# Binding the helices and loop of a phage tail assembly chaperone

A tyrosine near the end of the chain marks one edge of the site on our target, phage tail assembly chaperone protein E (also called 41 or 14). From there the surface runs along a helix toward a hydrophobic patch and a loop.

Target sequence: MAFRLSKTRTFTATVHVGEESFVATFRALPDAQLSEFDAPGAETQKSFLRRVIAGLDGLLDDQDLPLGFSRELLEDLLDYSDLRVAMLGAYHTGFYRAKAGN

The starting design is a 94-residue helical minibinder: SIERLKRKVERLDRKFERIKRSPDSEPSLSELAEFFELVAEIMDEFPGSREFPFLYHRFLAEAGRAGSPRDEIDVFKEYFRELLRELERVERRA

Backbone model:
Amino acid sequence: MAFRLSKTRTFTATVHVGEESFVATFRALPDAQLSEFDAPGAETQKSFLRRVIAGLDGLLDDQDLPLGFSRELLEDLLDYSDLRVAMLGAYHTGFYRAKAGN
Amino acid sequence: SIERLKRKVERLDRKFERIKRSPDSEPSLSELAEFFELVAEIMDEFPGSREFPFLYHRFLAEAGRAGSPRDEIDVFKEYFRELLRELERVERRA
């Protein structure tokens, strides 16, 4: 069985926010590209998440209607530090499991 | 082994103490990656545990409520203490 290397490897992971959750689709970055994001701080976290988030599912507006993925929606989420931490957690735990061959 | 996981948590605790003393008090993405990967490693080692996921979800909520970067580092450090305490509890039952 052969492994197919695509130009954009993706995975999904659940982003947990309190008792609620949503699903993010992430682009798995090669290790070499992580050095672009060495600086600490919120702006680097946002830049990384902008780079790796390819989709968001399971988000609702204040009327419980589905919100479709858009870059505008992503920017709204990135302004909240709890959502950034949760999305970073989902990325790295999901990426770890993908690396372990799970 | 549990001892290996405890050493990894202690190493992160020392790294985050250094981060707290830095001018920005903010971890790099590589430090965050190391942290979250250890969290995943612990949960994979103990897949039947309800406590390790509970501690993690509580950490996420507390980190989101932190009022400053220094306060957020304190949330990380408290989580490290909770992880060590739970690892020791699991070890005693082995």

Binder helix 2 spans the site. Its E37, A40 and E41 meet that tyrosine, target Y96, while F36 lies against target L88, G89 and H92, and L29 reaches the hydrophobic patch. Below, residues belong to the binder unless labelled as the target's.

All structures, and all verdicts on whether a swap helps binding, are computed rather than measured.

## The target's loop and the face opposite helix 2

Design 1 makes the swaps E26->Q, G64->E and E72->I, and ranks lower than the start. E26 originally hydrogen-bonds to the backbone of target G41 and A42, while positions 64 and 72 only graze the target. Neutralizing E26 could weaken those bonds, but the new complex is too uncertain to tell.

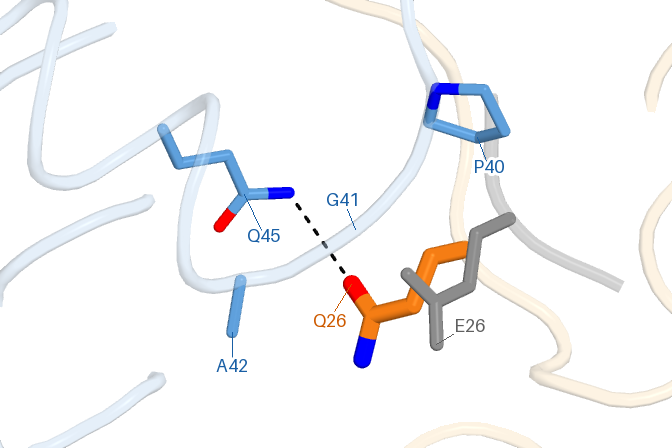
E26->Q beside target P40, G41 and A42, with the old side chain gray, the new one orange and target residues blue. Here and below, any dashes link polar atoms that lie close in one sampled model; a bond that most other predictions lack is treated as absent in the text.

Design 2, with L29->F, E37->F and Y56->R, is expected to be a weaker binder. L29 normally nestles among target F37, T44, F48 and L88, and E37 forms a salt bridge with target K99. Crowding and a lost charge pair are plausible causes, though no reliable placement emerges.

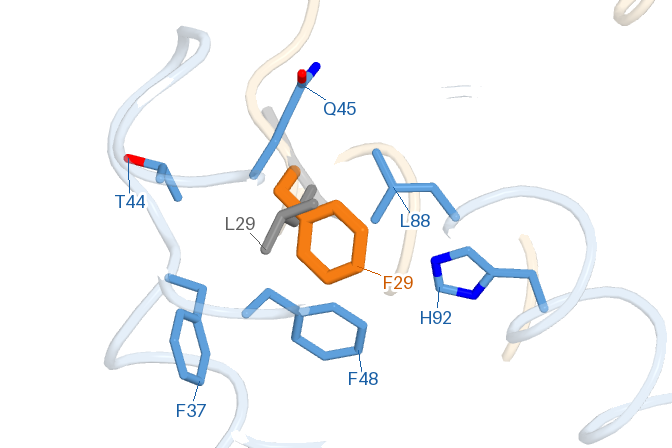
L29->F among target F37, T44, F48 and L88.

In design 3, D24->L, A33->L and F36->M are together predicted to be harmful. A33 and F36 both rest against target H92 in the start. Enlarging one and removing the other's ring may spoil that fit, but the new contacts are unresolved.

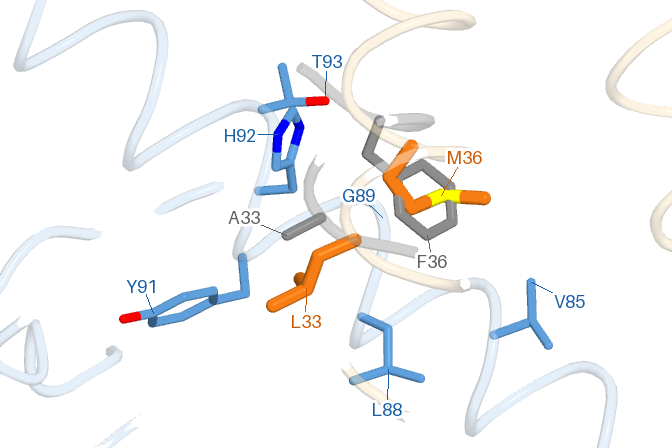
F36->M and A33->L near target L88, G89 and H92.

Design 4 pairs D24->E with P27->L and ranks far higher, becoming the current lead. E24 makes no lasting contact, and L27 skims target P40 and G41 as proline did. E26 shifts its packing from target G41 to P40, and the G64 backbone gains a hydrogen bond to target S81. Removing proline frees a backbone NH and may let the loop settle differently, although neither swap is tested alone.

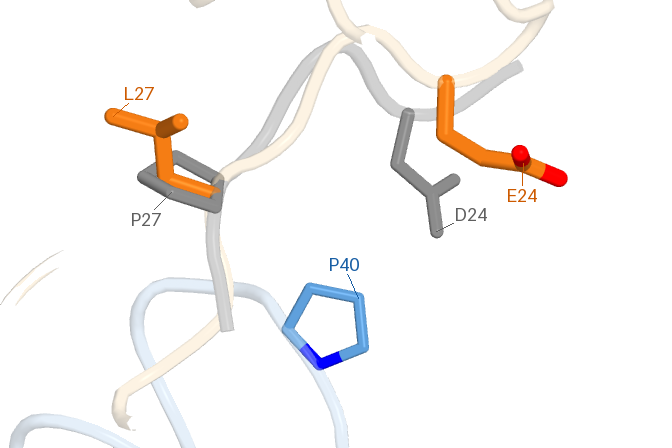
P27->L and D24->E near target P40.

Design 5 tries S30->R and E37->T, which are predicted to be severely damaging. S30 has no regular partner, whereas E37 contacts target Y96 and K99. Threonine cannot keep the salt bridge, but without a trustworthy complex the cause stays open.

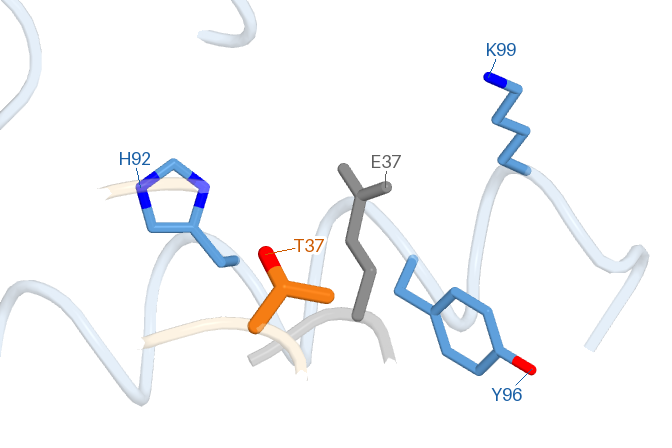
E37->T beside target H92, Y96 and K99.

With A33->G and F76->Y, design 6 is expected to be a stronger binder and takes the lead. Glycine loosens the contact with target H92, position 76 stays off the interface, and E26 regains packing with target G41. These contacts do not clearly explain the gain.

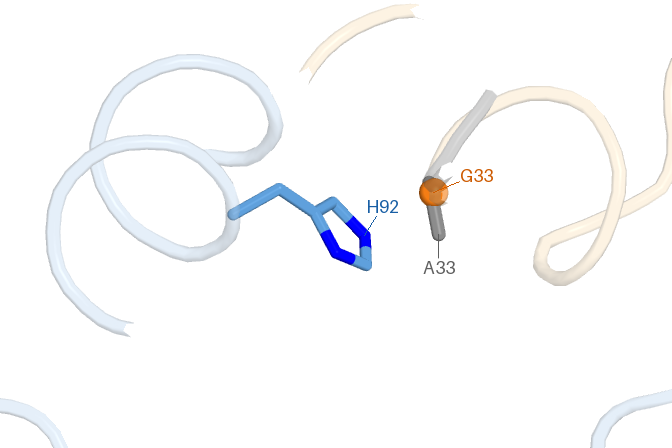
A33->G next to target H92.

Design 7 combines L29->I, E37->D and D44->G and ranks far lower. Isoleucine stays against target F37 and F48 but trades target T44 for Q45. The shorter D37 loses the salt bridge to target K99, and G44 loses the one to target R97. Glycine may also destabilize helix 2.

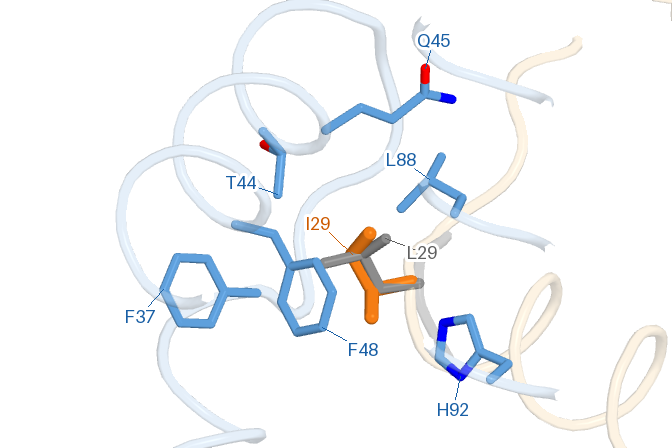
L29->I among target F37, T44, Q45 and F48.

Design 8, carrying L32->K and A40->M, is expected to be a much weaker binder. A40 fits against target T93 and Y96, and methionine extends to target R97 as well. K32 keeps only slight contact with target Q45 and L88. Bulk in a tight space, or charge near a hydrophobic patch, may outweigh the added contact.

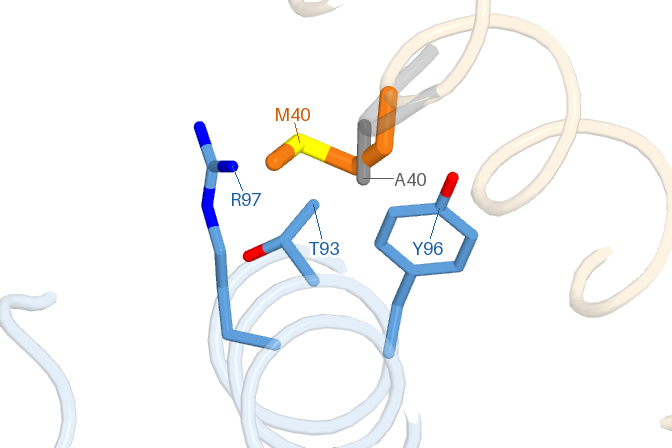
A40->M beside target T93, Y96 and R97.

## The binder's loop and the polar rim

The swaps of design 9, L27->M, M43->A, Y56->F and E72->D, are predicted to be very harmful. In the current lead, L27 forms a backbone-to-backbone hydrogen bond with target G41, which methionine preserves. Positions 56 and 72 lose their light contacts, A40 leaves target T93, and H57 leaves target H16. A new salt bridge from R65 to target D82 apparently fails to compensate.

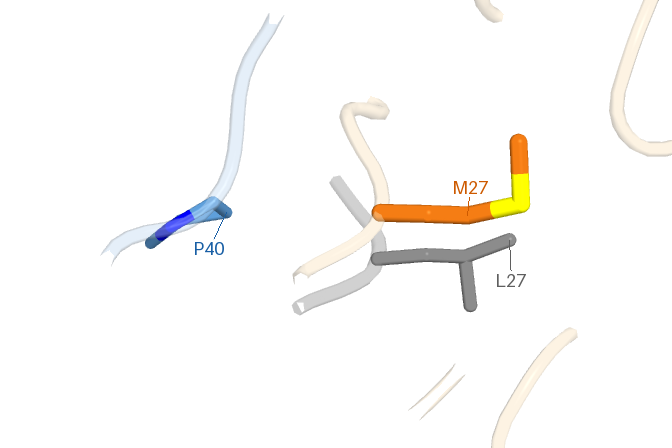
L27->M near target P40.

Design 10 introduces S28->T, S30->R and E37->T and ranks higher, so all three are kept. T28 holds serine's contact with target P40, R30 gains a salt bridge to target D38, and T37 retains target Y96 while giving up K99. Two of these swaps fared badly in design 5. The difference presumably lies in T28, the inherited G33 and Y76, or their combination.

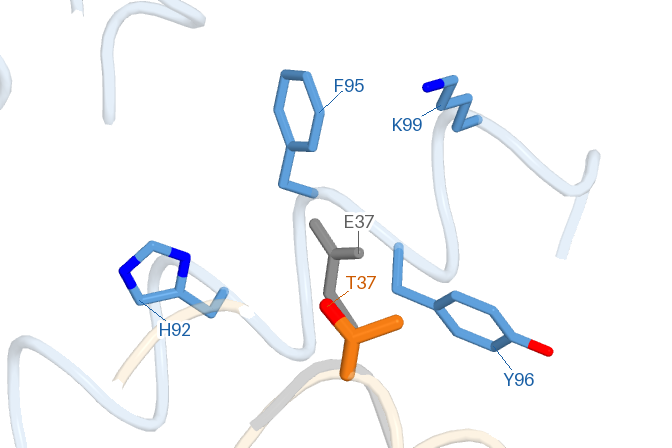
E37->T with target H92, F95, Y96 and K99.

In design 11, R11->A, R50->P, H57->R and G67->K are predicted to be advantageous, giving a new lead. Only position 57 consistently meets the target, lying against target H16 before and after. The contacts leave the improvement unexplained.

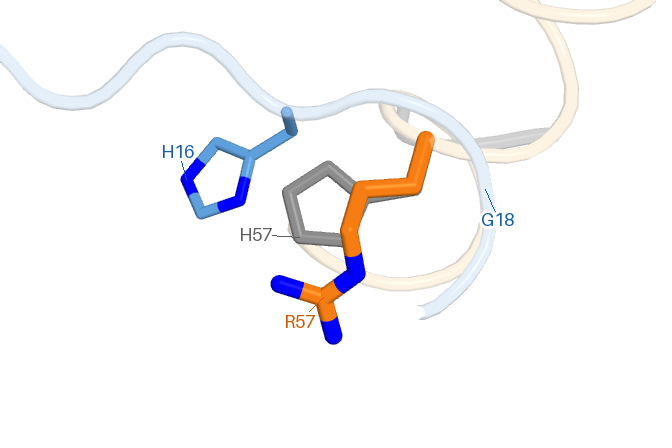
H57->R beside target H16 and G18.

## Around and behind the contact face

Design 12 tests S49->V and L83->F, which are predicted to be tolerated. Neither position engages the target, and although L27 loses its hydrogen bond to target G41, the ranking hardly moves. The current lead stays.

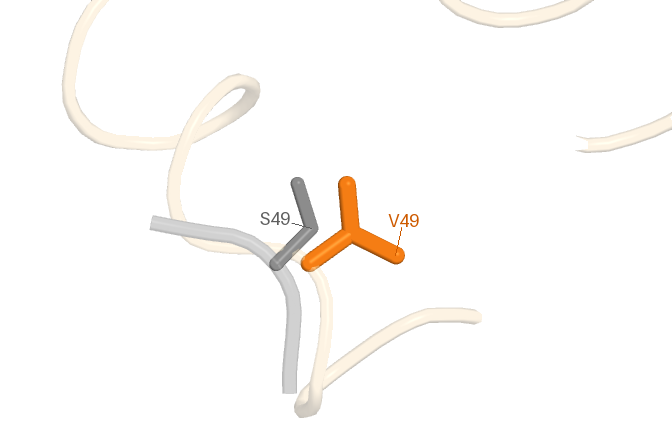
S49->V, with no target residue close enough to draw.

D71->E and E78->K, in design 13, are predicted to be harmless but are not adopted. Both positions lack steady target partners, which may be why even a charge reversal matters little.

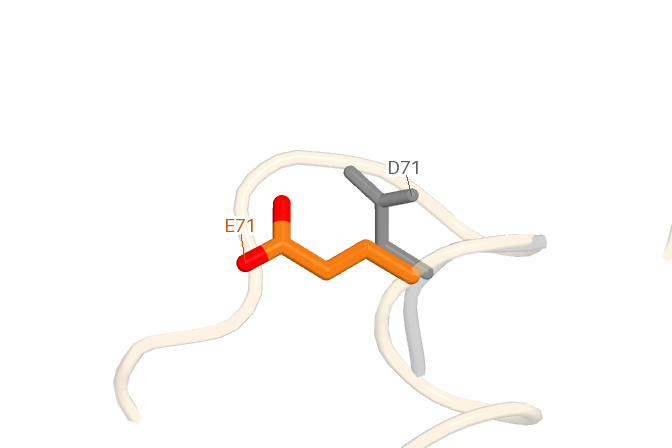
D71->E, with no target residue in drawing range.

Design 14, with L32->I, D71->E and F80->A, ranks about level with the current lead and does not replace it. Isoleucine touches target Q45 more lightly than leucine, and the L27 backbone bond again disappears. Positions 71 and 80 remain outside the interface.

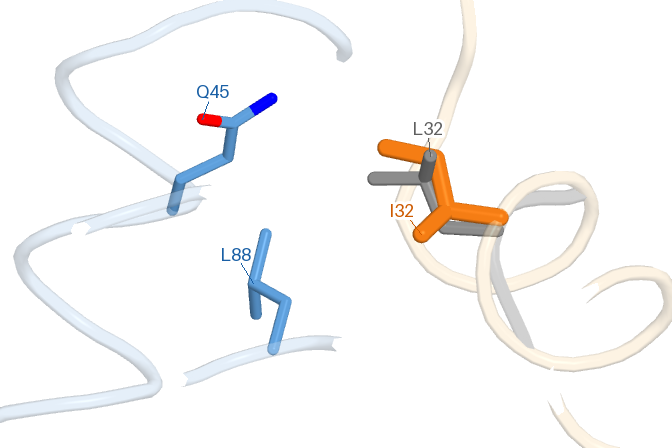
L32->I near target Q45 and L88.

## The hydrophobic patch and the tyrosine's helix

Design 15 brings together L29->F, L32->K, Y56->S and A63->Y and ranks far lower. F29 exchanges target Q45 for H92, K32 loosens from target Q45, and S56 loses tyrosine's faint contacts. Y63 gains packing with target S81 and V85, but the backbone bonds from L27 and G64 vanish. The larger rings may displace the binder, though no single swap can be blamed.

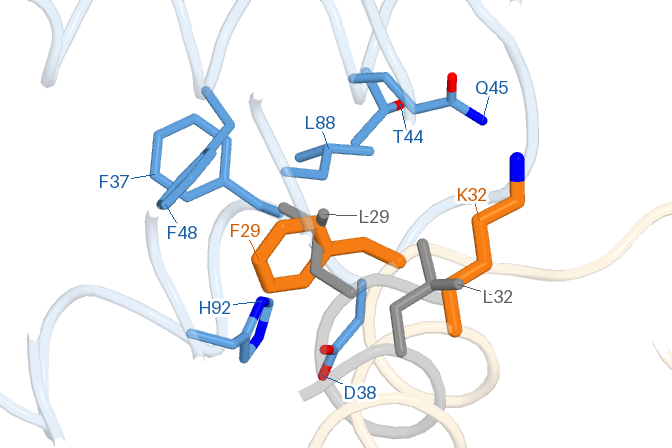
L29->F and L32->K among target F37, Q45, F48, L88 and H92.

Design 16 makes A40->F and M43->F and is expected to be a far weaker binder. In the current lead, A40 sits against target T93 and Y96, and M43 brushes target R97. The variant cannot be placed reliably, but crowding at position 40 would fit both this result and design 8.

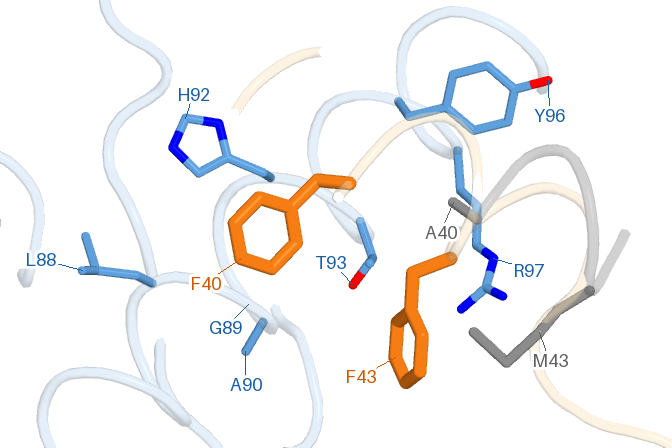
A40->F and M43->F, laid onto the current lead's pose, near target T93, Y96 and R97.

## What the target wants

Design 11 is the best overall and ranks far higher than the start, with a confidently predicted interface. It accumulates the swaps of designs 4, 6, 10 and 11.

Final sequence: SIERLKRKVEALDRKFERIKRSPESELTLRELGEFFTLVAEIMDEFPGSPEFPFLYRRFLAEAGRAKSPRDEIDVYKEYFRELLRELERVERRA

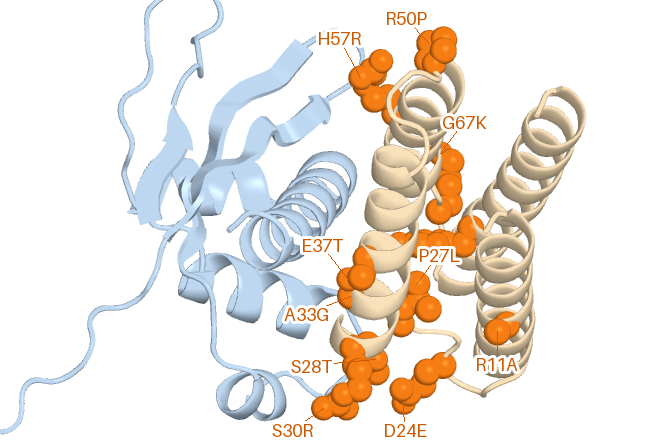
The final complex, with the target pale blue, the binder pale orange and side chains that differ from the start as orange spheres.

The predictions favor a hydrophobic center, with leucine at 29 against target F37, F48 and L88, phenylalanine at 36 against target L88, G89 and H92, and leucine or isoleucine at 32. Small residues suit positions 33 and 40, facing the target's helix. L60, never varied, covers target V85.

Around that center, the favored binder loop has no proline at 27 and lays E26, L27 and T28 along target P40 and G41. R30 and D44 supply opposite charges for target D38 and R97, R57 meets target H16, and the G64 backbone bonds to target S81. Threonine at 37 can serve against target Y96, depending on its surroundings.

The predictions disfavor combinations that add bulk at 29, 33 or 40, put lysine at 32, or remove the acid at 26 or 44. Because every swap came with others, these preferences are inferences rather than isolated effects.